Designing a minibinder against a DinB family protein: notes on one binding site

How does a small protein hold a surface that mixes acids, histidines, arginines and greasy side chains within a few turns of helix? That is the problem posed here by a bacterial DinB family protein, a member of a largely helical family. The binder is a 79-residue minibinder with three helices.

Target sequence: MKELADSIAQLRSTIPTLQGMLGSVGEDEWNWHPKPEAWSILDVVNHLADEERVDFRVRLDLTLHQPEKDWPGIDPEGAVKNDLYQNRSLQEALDDFVAERERSLQWLETLNKPDWSSTHTHPLFGSMQAGTLMASWVGHDLLHLRQIARLRWDFLAQQVAPFSLRYAGDW
Starting binder sequence: MRARYKRTALAGTPDFYEVVQLVIEAIERSADNFDPDSNGDLPDFAEYQIKKIAKEKGLKVDPADVFFELLDRGVIKEL

On the target, His47, His140 and His144 lie near the acids Glu51 and Asp55, with Arg59 close by. Trp39, Ile74 and Pro76 offer greasy surface on one side, Leu124 and Phe125 on another, and Arg146 adds a positive charge. The binder meets this surface with all three helices and the loops beside them.

Nothing here was measured in a laboratory: the structures are computed, and each effect is called from a structure prediction model's own score for the interface. Each variant is compared with the template, meaning the best design so far.

1. The first variant is F34P/D37N/P43L, at the end of helix 1, in the next loop and in helix 2. Predicted affinity annotation (F34P/D37N/P43L): decline from the template, which stays as it was. Binder Phe34 packs on target Trp39, Pro76 and Glu77; its proline replacement shifts to target Pro34 and Leu151. Asn37 loses the salt bridge to Arg146, while Leu43 still packs on Phe125. Neighbouring Asn33 also loses hydrogen bonds to Glu37 and Gln147. Losing the aromatic ring at 34 may contribute, but the three edits cannot be separated.

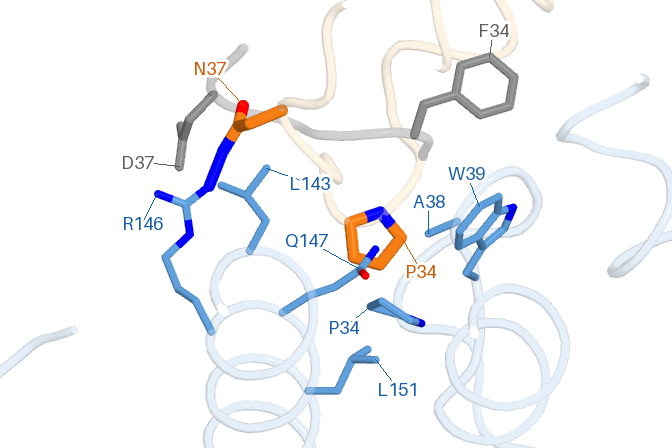
Close-up of F34P and D37N with target Trp39, Arg146 and Gln147 among the residues drawn; the old side chain is gray, the new one orange and the target blue, with the old binder laid onto the new pose. The close-ups each come from a single predicted structure, whose polar contacts are dashed; the description keeps to bonds found in a majority of the models.

2. Next comes D44N/E47L, both in helix 2. D44N/E47L probably impairs binding, so the template is unchanged. Asp44 forms a salt bridge with target Arg59 but sits near the like charge of Asp55. Asn44 keeps a hydrogen bond to Arg59 and the packing on Ile74, Pro76 and Phe125. Leu47 packs on Leu124, as Glu47 does, and adds Phe125. These contacts do not explain the decline.

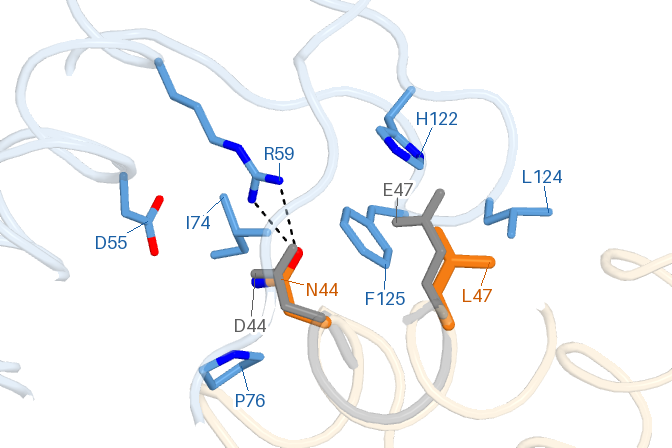
Close-up of D44N and E47L with target Asp55, Arg59, Leu124 and Phe125 among the residues drawn.

3. This variant is D41E/D44N/F45L, clustered in helix 2. From what the model says, D41E/D44N/F45L likely enhances binding, and it becomes the new template. Asp41 hydrogen-bonds to target His47 and His140 but lies near Glu51 and Asp55. Glu41 keeps both bonds, adds His144 and packs on His140. Asn44 again trades the salt bridge with Arg59 for a hydrogen bond, and Leu45 packs on Pro76 and Glu77 as Phe45 did. Less crowding of negative charge is a plausible reason, though the trio is tested as a unit.

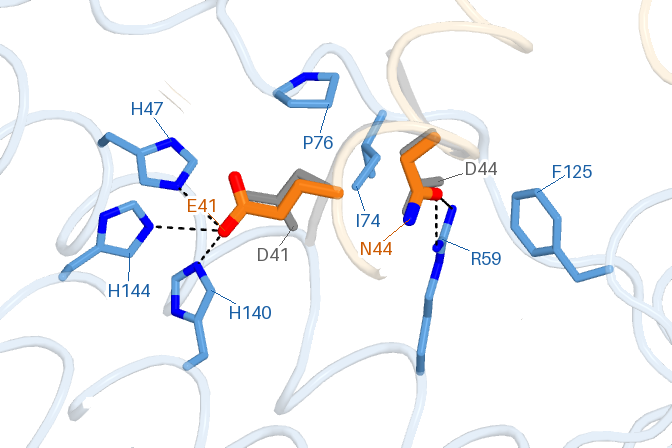
Close-up of D41E and D44N with target His47, Arg59, His140 and His144 among the residues drawn.

4. The variant R2Y/F34Y/N44Q touches the N-terminal loop, helix 1 and helix 2. Predicted affinity annotation (R2Y/F34Y/N44Q): decline from the template, which is kept. Tyr34 holds Trp39 but loses Pro76 and Glu77. Gln44 loses the hydrogen bond to Arg59 and the packing on Ile74. Asn33 gives up its bonds to the backbone of Glu37 and Trp39 for one to Glu77, and position 2 makes only slight contact before and after. The thinner contact at 34 and 44 may be the cause.

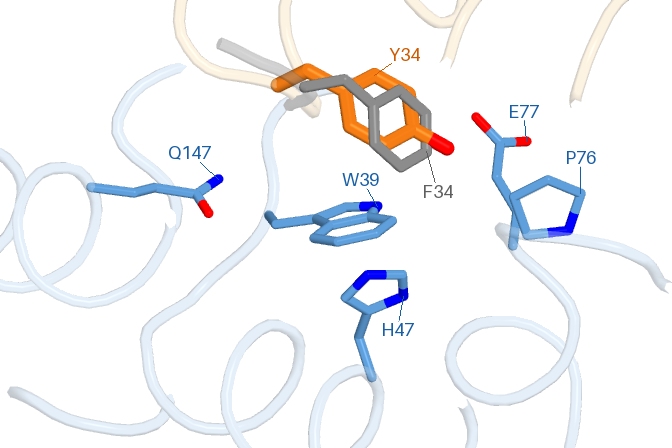
Close-up of F34Y with target Trp39, Pro76, Glu77 and Gln147 among the residues drawn.

5. Now E41Q/F68W, in helices 2 and 3. E41Q/F68W probably impairs binding, and the template stands. Glu41 hydrogen-bonds to all three target histidines; Gln41 keeps only His140 and turns to Glu51 as well. Phe68 packs on Leu124, whereas Trp68 finds no lasting partner. One inference is that a neutral side chain serves the histidines less well than a negative one.

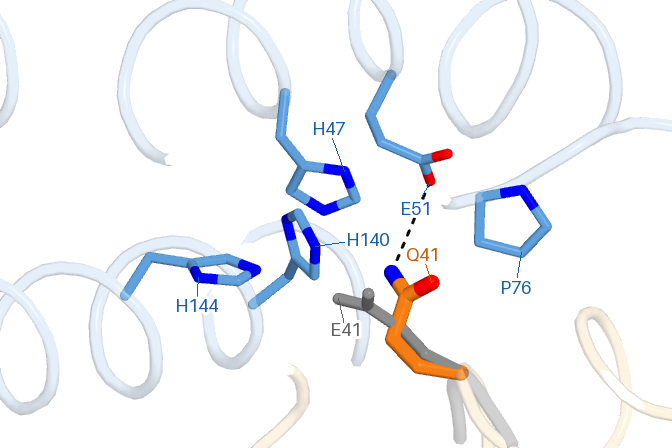
Close-up of E41Q with target His47, Glu51, His140 and His144 among the residues drawn.

6. The variant R29K/F68V/L79D spans helix 1, helix 3 and the C-terminal end. From what the model says, R29K/F68V/L79D likely diminishes binding, and the template does not change. Lys29 packs on target Glu37 just as Arg29 does. Val68 loses Leu124, and Asp79 gives up the packing of Leu79 on Phe125 for a slight touch of Met128. A charged side chain is a poor match for the greasy Phe125, which may account for part of the loss.

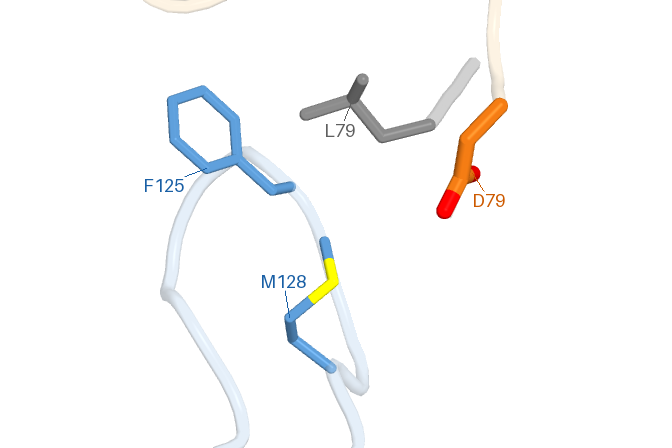
Close-up of L79D with target Phe125 and Met128.

7. Here the variant is E41A/L45F/F67Y, two edits in helix 2 and one in helix 3. Predicted affinity annotation (E41A/L45F/F67Y): large decline from the template, which is retained. Ala41 loses every hydrogen bond to His47, His140 and His144 and merely grazes Pro76. Phe45 still packs on Pro76 and Glu77, and Tyr67 still packs on Leu124 and Phe125. The clearest change is at 41, where alanine's side chain cannot hydrogen-bond.

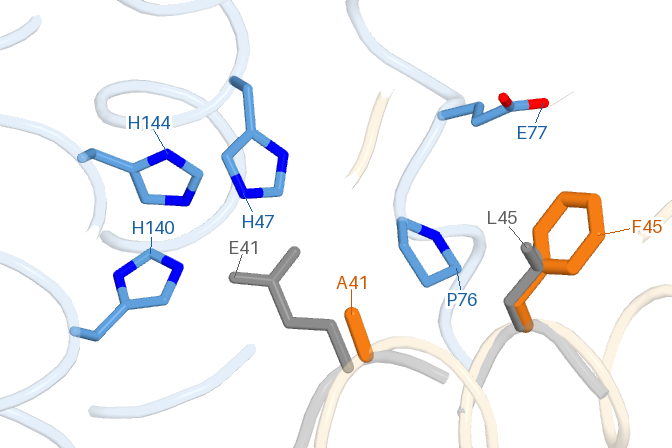
Close-up of E41A and L45F with target His47, Pro76, His140 and His144 among the residues drawn.

8. The variant D32G/N33I sits at the end of helix 1. D32G/N33I probably impairs binding, by a wide margin, so the template holds. Gly32 loses the salt bridge with target Lys35. Asn33 uses its side chain to bond the backbone of Glu37 and Trp39, and its own backbone to bond Gln147; Ile33 has none of these and only packs on Trp39 and Glu77. A greasy side chain cannot replace those polar bonds, a likely factor.

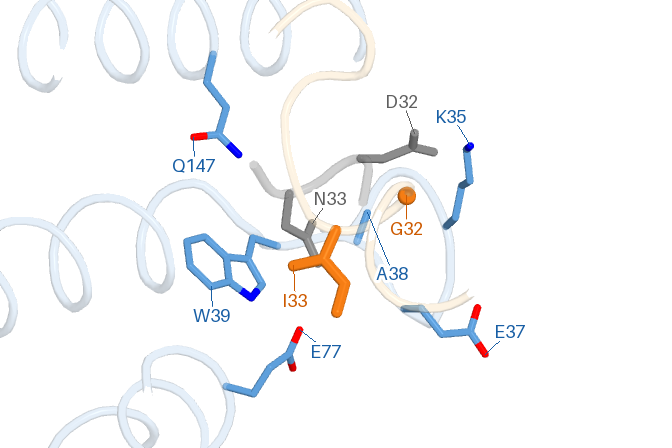
Close-up of N33I and D32G with target Lys35, Glu37, Trp39 and Gln147 among the residues drawn.

9. Next is E41D/N44D, which restores the starting residues at both positions while Leu45 remains. From what the model says, E41D/N44D likely diminishes binding, and the template is not replaced. Asp41 keeps His47 but loses His140 and His144, and again lies near Glu51 and Asp55. Asp44 regains the salt bridge with Arg59 but also sits near Asp55. Like-charge crowding is a consistent explanation, and the result suggests that Glu41 and Asn44, as a pair, matter to the template.

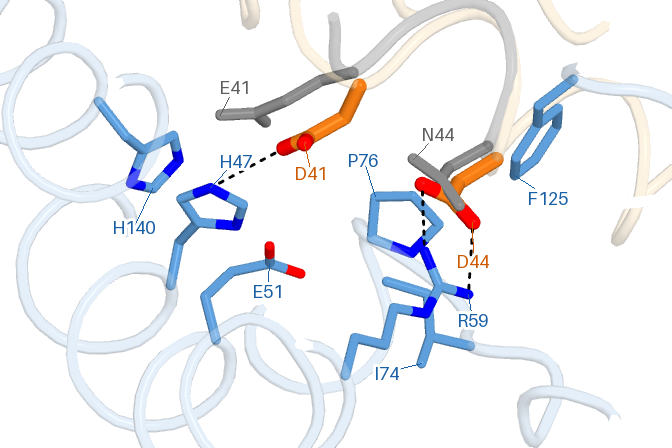
Close-up of E41D and N44D with target His47, Glu51, Arg59 and His140 among the residues drawn.

10. The variant R4G/P43A changes the N-terminal loop and helix 2. Predicted affinity annotation (R4G/P43A): improvement over the template, and this variant takes its place. Position 4 has no lasting target contact before or after. Ala43 packs on Phe125, as Pro43 does, and Phe68 even loses Leu124. The contacts therefore do not explain the gain.

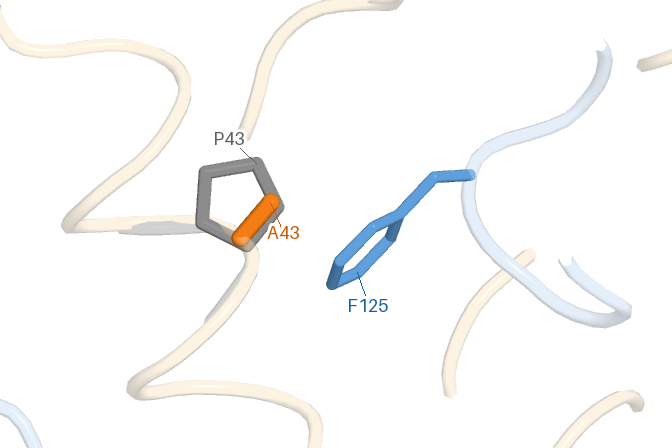
Close-up of P43A with target Phe125.

11. Now D32P/K52E, in helices 1 and 2. D32P/K52E probably makes little difference to binding, and the template is kept. Pro32 loses the salt bridge with target Lys35, and position 52 has no lasting contact in either form. The Lys35 bridge may add little to the prediction, unless the second edit offsets its loss.

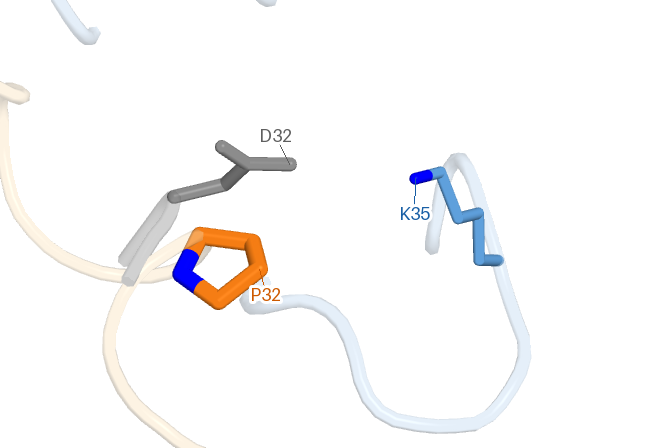
Close-up of D32P with target Lys35.

12. The variant N33D/F67L pairs helix 1 with helix 3. From what the model says, N33D/F67L likely diminishes binding, and strongly; the template stays. Asp33 bonds and packs on Trp39 and keeps its backbone bond to Gln147, but loses Glu37 and Ala38 and lies near the like charge of Glu77. Leu67 keeps Leu124 and loses Phe125. Repulsion from Glu77 may contribute, though either edit could carry the loss.

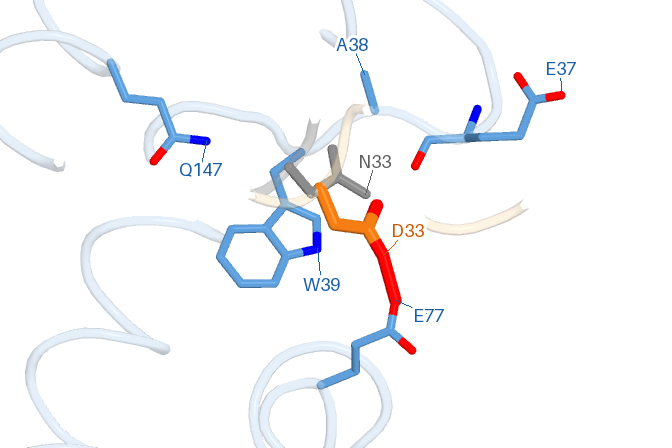
Close-up of N33D with target Glu37, Trp39, Glu77 and Gln147 among the residues drawn.

13. This variant is V20T/D35G, in helix 1 and the loop after it. Predicted affinity annotation (V20T/D35G): no real departure from the template, which is unchanged. Position 20 has no lasting target contact. Gly35 loses the salt bridge with target Arg146, and Asp37 loses its own bridge to the same arginine. These charge pairs may therefore count for little in the prediction.

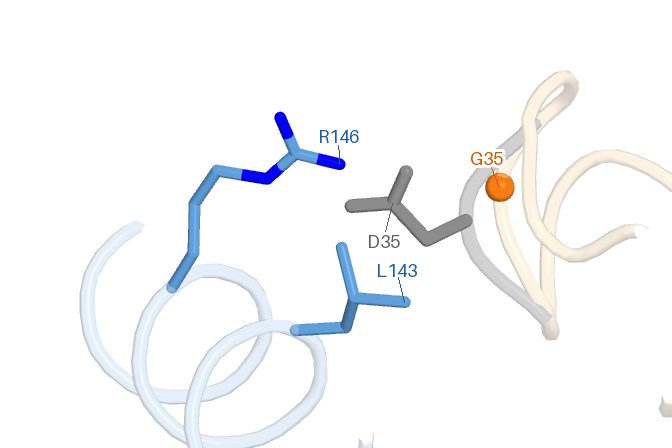
Close-up of D35G with target Leu143 and Arg146.

14. The variant Q49N/A64W/F67K has one edit in helix 2 and two in helix 3. Q49N/A64W/F67K probably impairs binding, and severely, so the template remains. Trp64 gains packing on Pro123 and Leu124 and a hydrogen bond to the backbone of Pro123. Lys67 bonds the backbone of Leu124 but no longer packs on Phe125; position 49 has no lasting contact. Placing a charge where an aromatic ring met greasy surface is a possible reason.

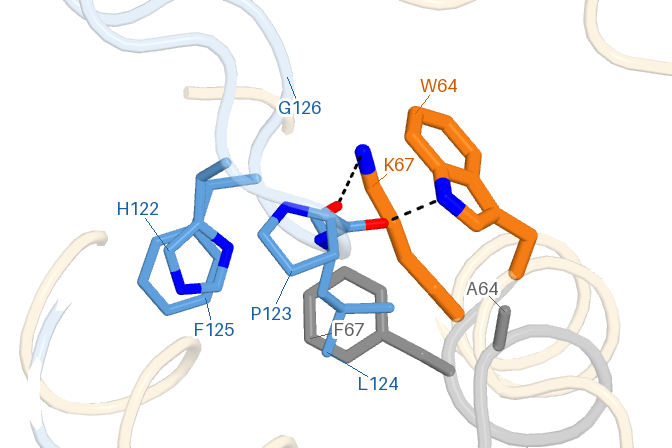
Close-up of F67K and A64W with target Pro123, Leu124 and Phe125 among the residues drawn.

15. Next is E47N/F67W/L79H, in helix 2, helix 3 and the C-terminal end. From what the model says, E47N/F67W/L79H likely diminishes binding by a large amount, and the template stands. Trp67 packs on Leu124 and Phe125 like Phe67 and adds a bond to the backbone of Leu124. Asn47 and His79 also stay in contact, while Asn44 loses Ile74. With so much contact preserved, the size of the drop is unexplained.

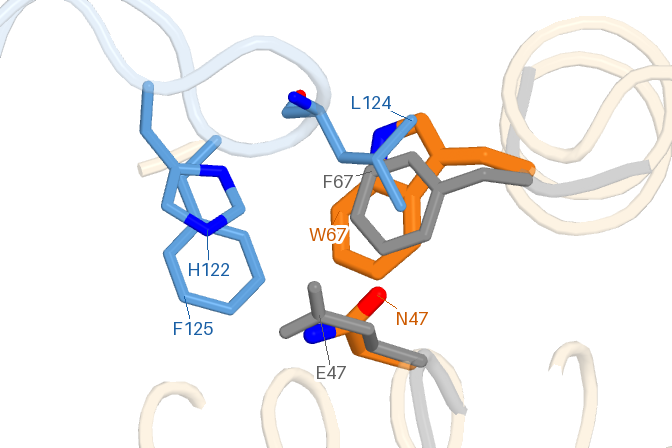
Close-up of F67W and E47N with target His122, Leu124 and Phe125.

16. The variant D37G/E47K/Q49V covers the loop and helix 2. Predicted affinity annotation (D37G/E47K/Q49V): large decline from the template, which is kept. Gly37 loses the salt bridge with Arg146, Lys47 packs on Leu124 and adds His122, and position 49 again touches nothing lastingly. Since V20T/D35G also lost the Arg146 bridges without a drop, that loss alone is a weak explanation, and the contacts offer no better one.

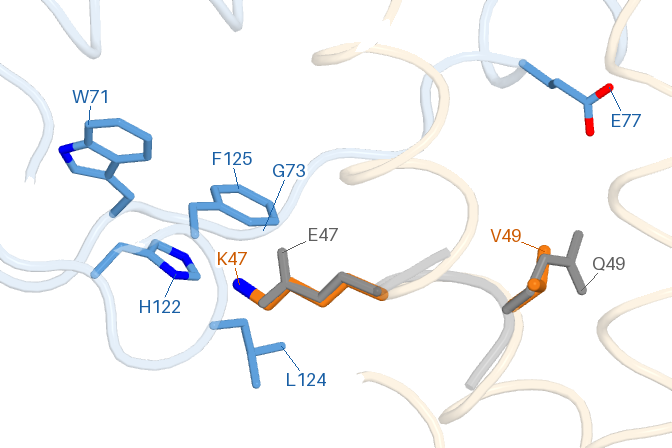
Close-up of E47K and Q49V with target His122, Leu124 and Phe125 among the residues drawn.

17. Here the variant is N33M/L45A/F68W, one edit in each helix. N33M/L45A/F68W probably impairs binding, and the template is not replaced. Met33 packs on Trp39 and Glu77 and keeps the backbone bond to Gln147, but loses the side-chain bonds to the backbone of Glu37 and Trp39. Ala45 keeps Pro76 and loses Glu77; Trp68 loses a contact that was already slight. Methionine's inability to replace asparagine's hydrogen bonds is one likely factor.

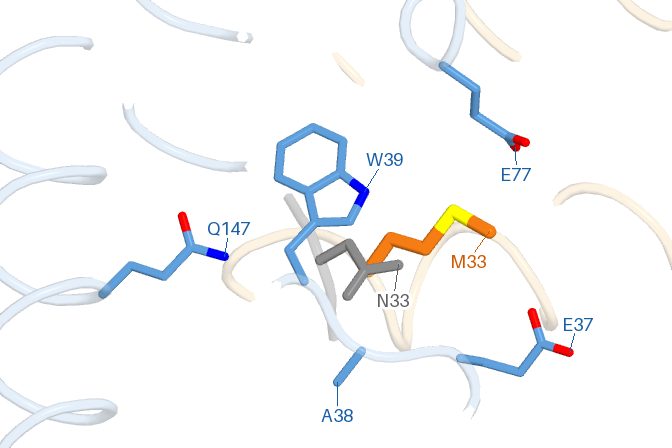
Close-up of N33M with target Glu37, Trp39, Glu77 and Gln147 among the residues drawn.

The best design overall is the template set by R4G/P43A, which also carries D41E/D44N/F45L. It is predicted to bind far better than the starting design, and the model is confident in its interface.

Final binder sequence: MRAGYKRTALAGTPDFYEVVQLVIEAIERSADNFDPDSNGELANLAEYQIKKIAKEKGLKVDPADVFFELLDRGVIKEL

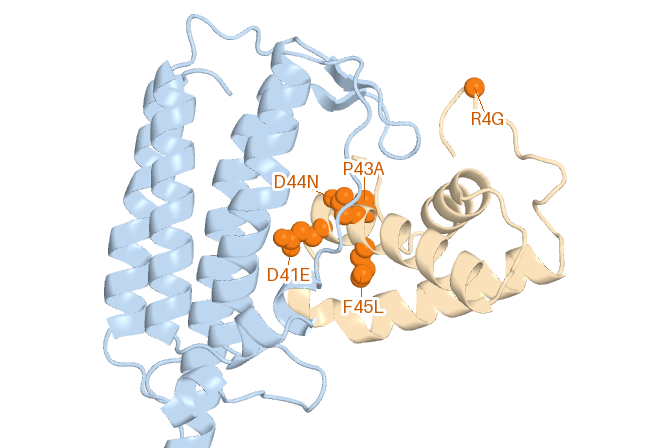
The whole final complex, with the target pale blue, the binder pale orange and the side chains that differ from the start shown as orange spheres.

What does this target want from a binder? The predictions favor a polar, uncharged asparagine at 33, able to bond the backbone of Glu37 and Trp39: aspartate, isoleucine and methionine all came with declines, each alongside other edits. They favor glutamate at 41, facing the three histidines, over aspartate, glutamine or alanine, and asparagine at 44, beside Arg59 but near Asp55. The evidence for 41 and 44 is best read as a pair.

Around these polar positions, the predictions favor greasy side chains: phenylalanine at 34 against Trp39 and Pro76, leucine at 45 against Pro76, and leucine at 79 against Phe125. Phenylalanine at 67, against Leu124 and Phe125, looks demanding, since tyrosine, leucine, lysine and tryptophan all appeared in variants with large declines, though never alone. Glutamate at 47 is also best left in place, for reasons the contacts do not show.

Positions 32 and 35 look more tolerant, even though both form salt bridges. What the predictions advise against is extra negative charge near Glu51, Asp55 or Glu77, charged side chains facing Phe125, and greasy replacements for asparagine at 33. Most edits were tested in company, so these are leads for single-edit tests, not settled rules.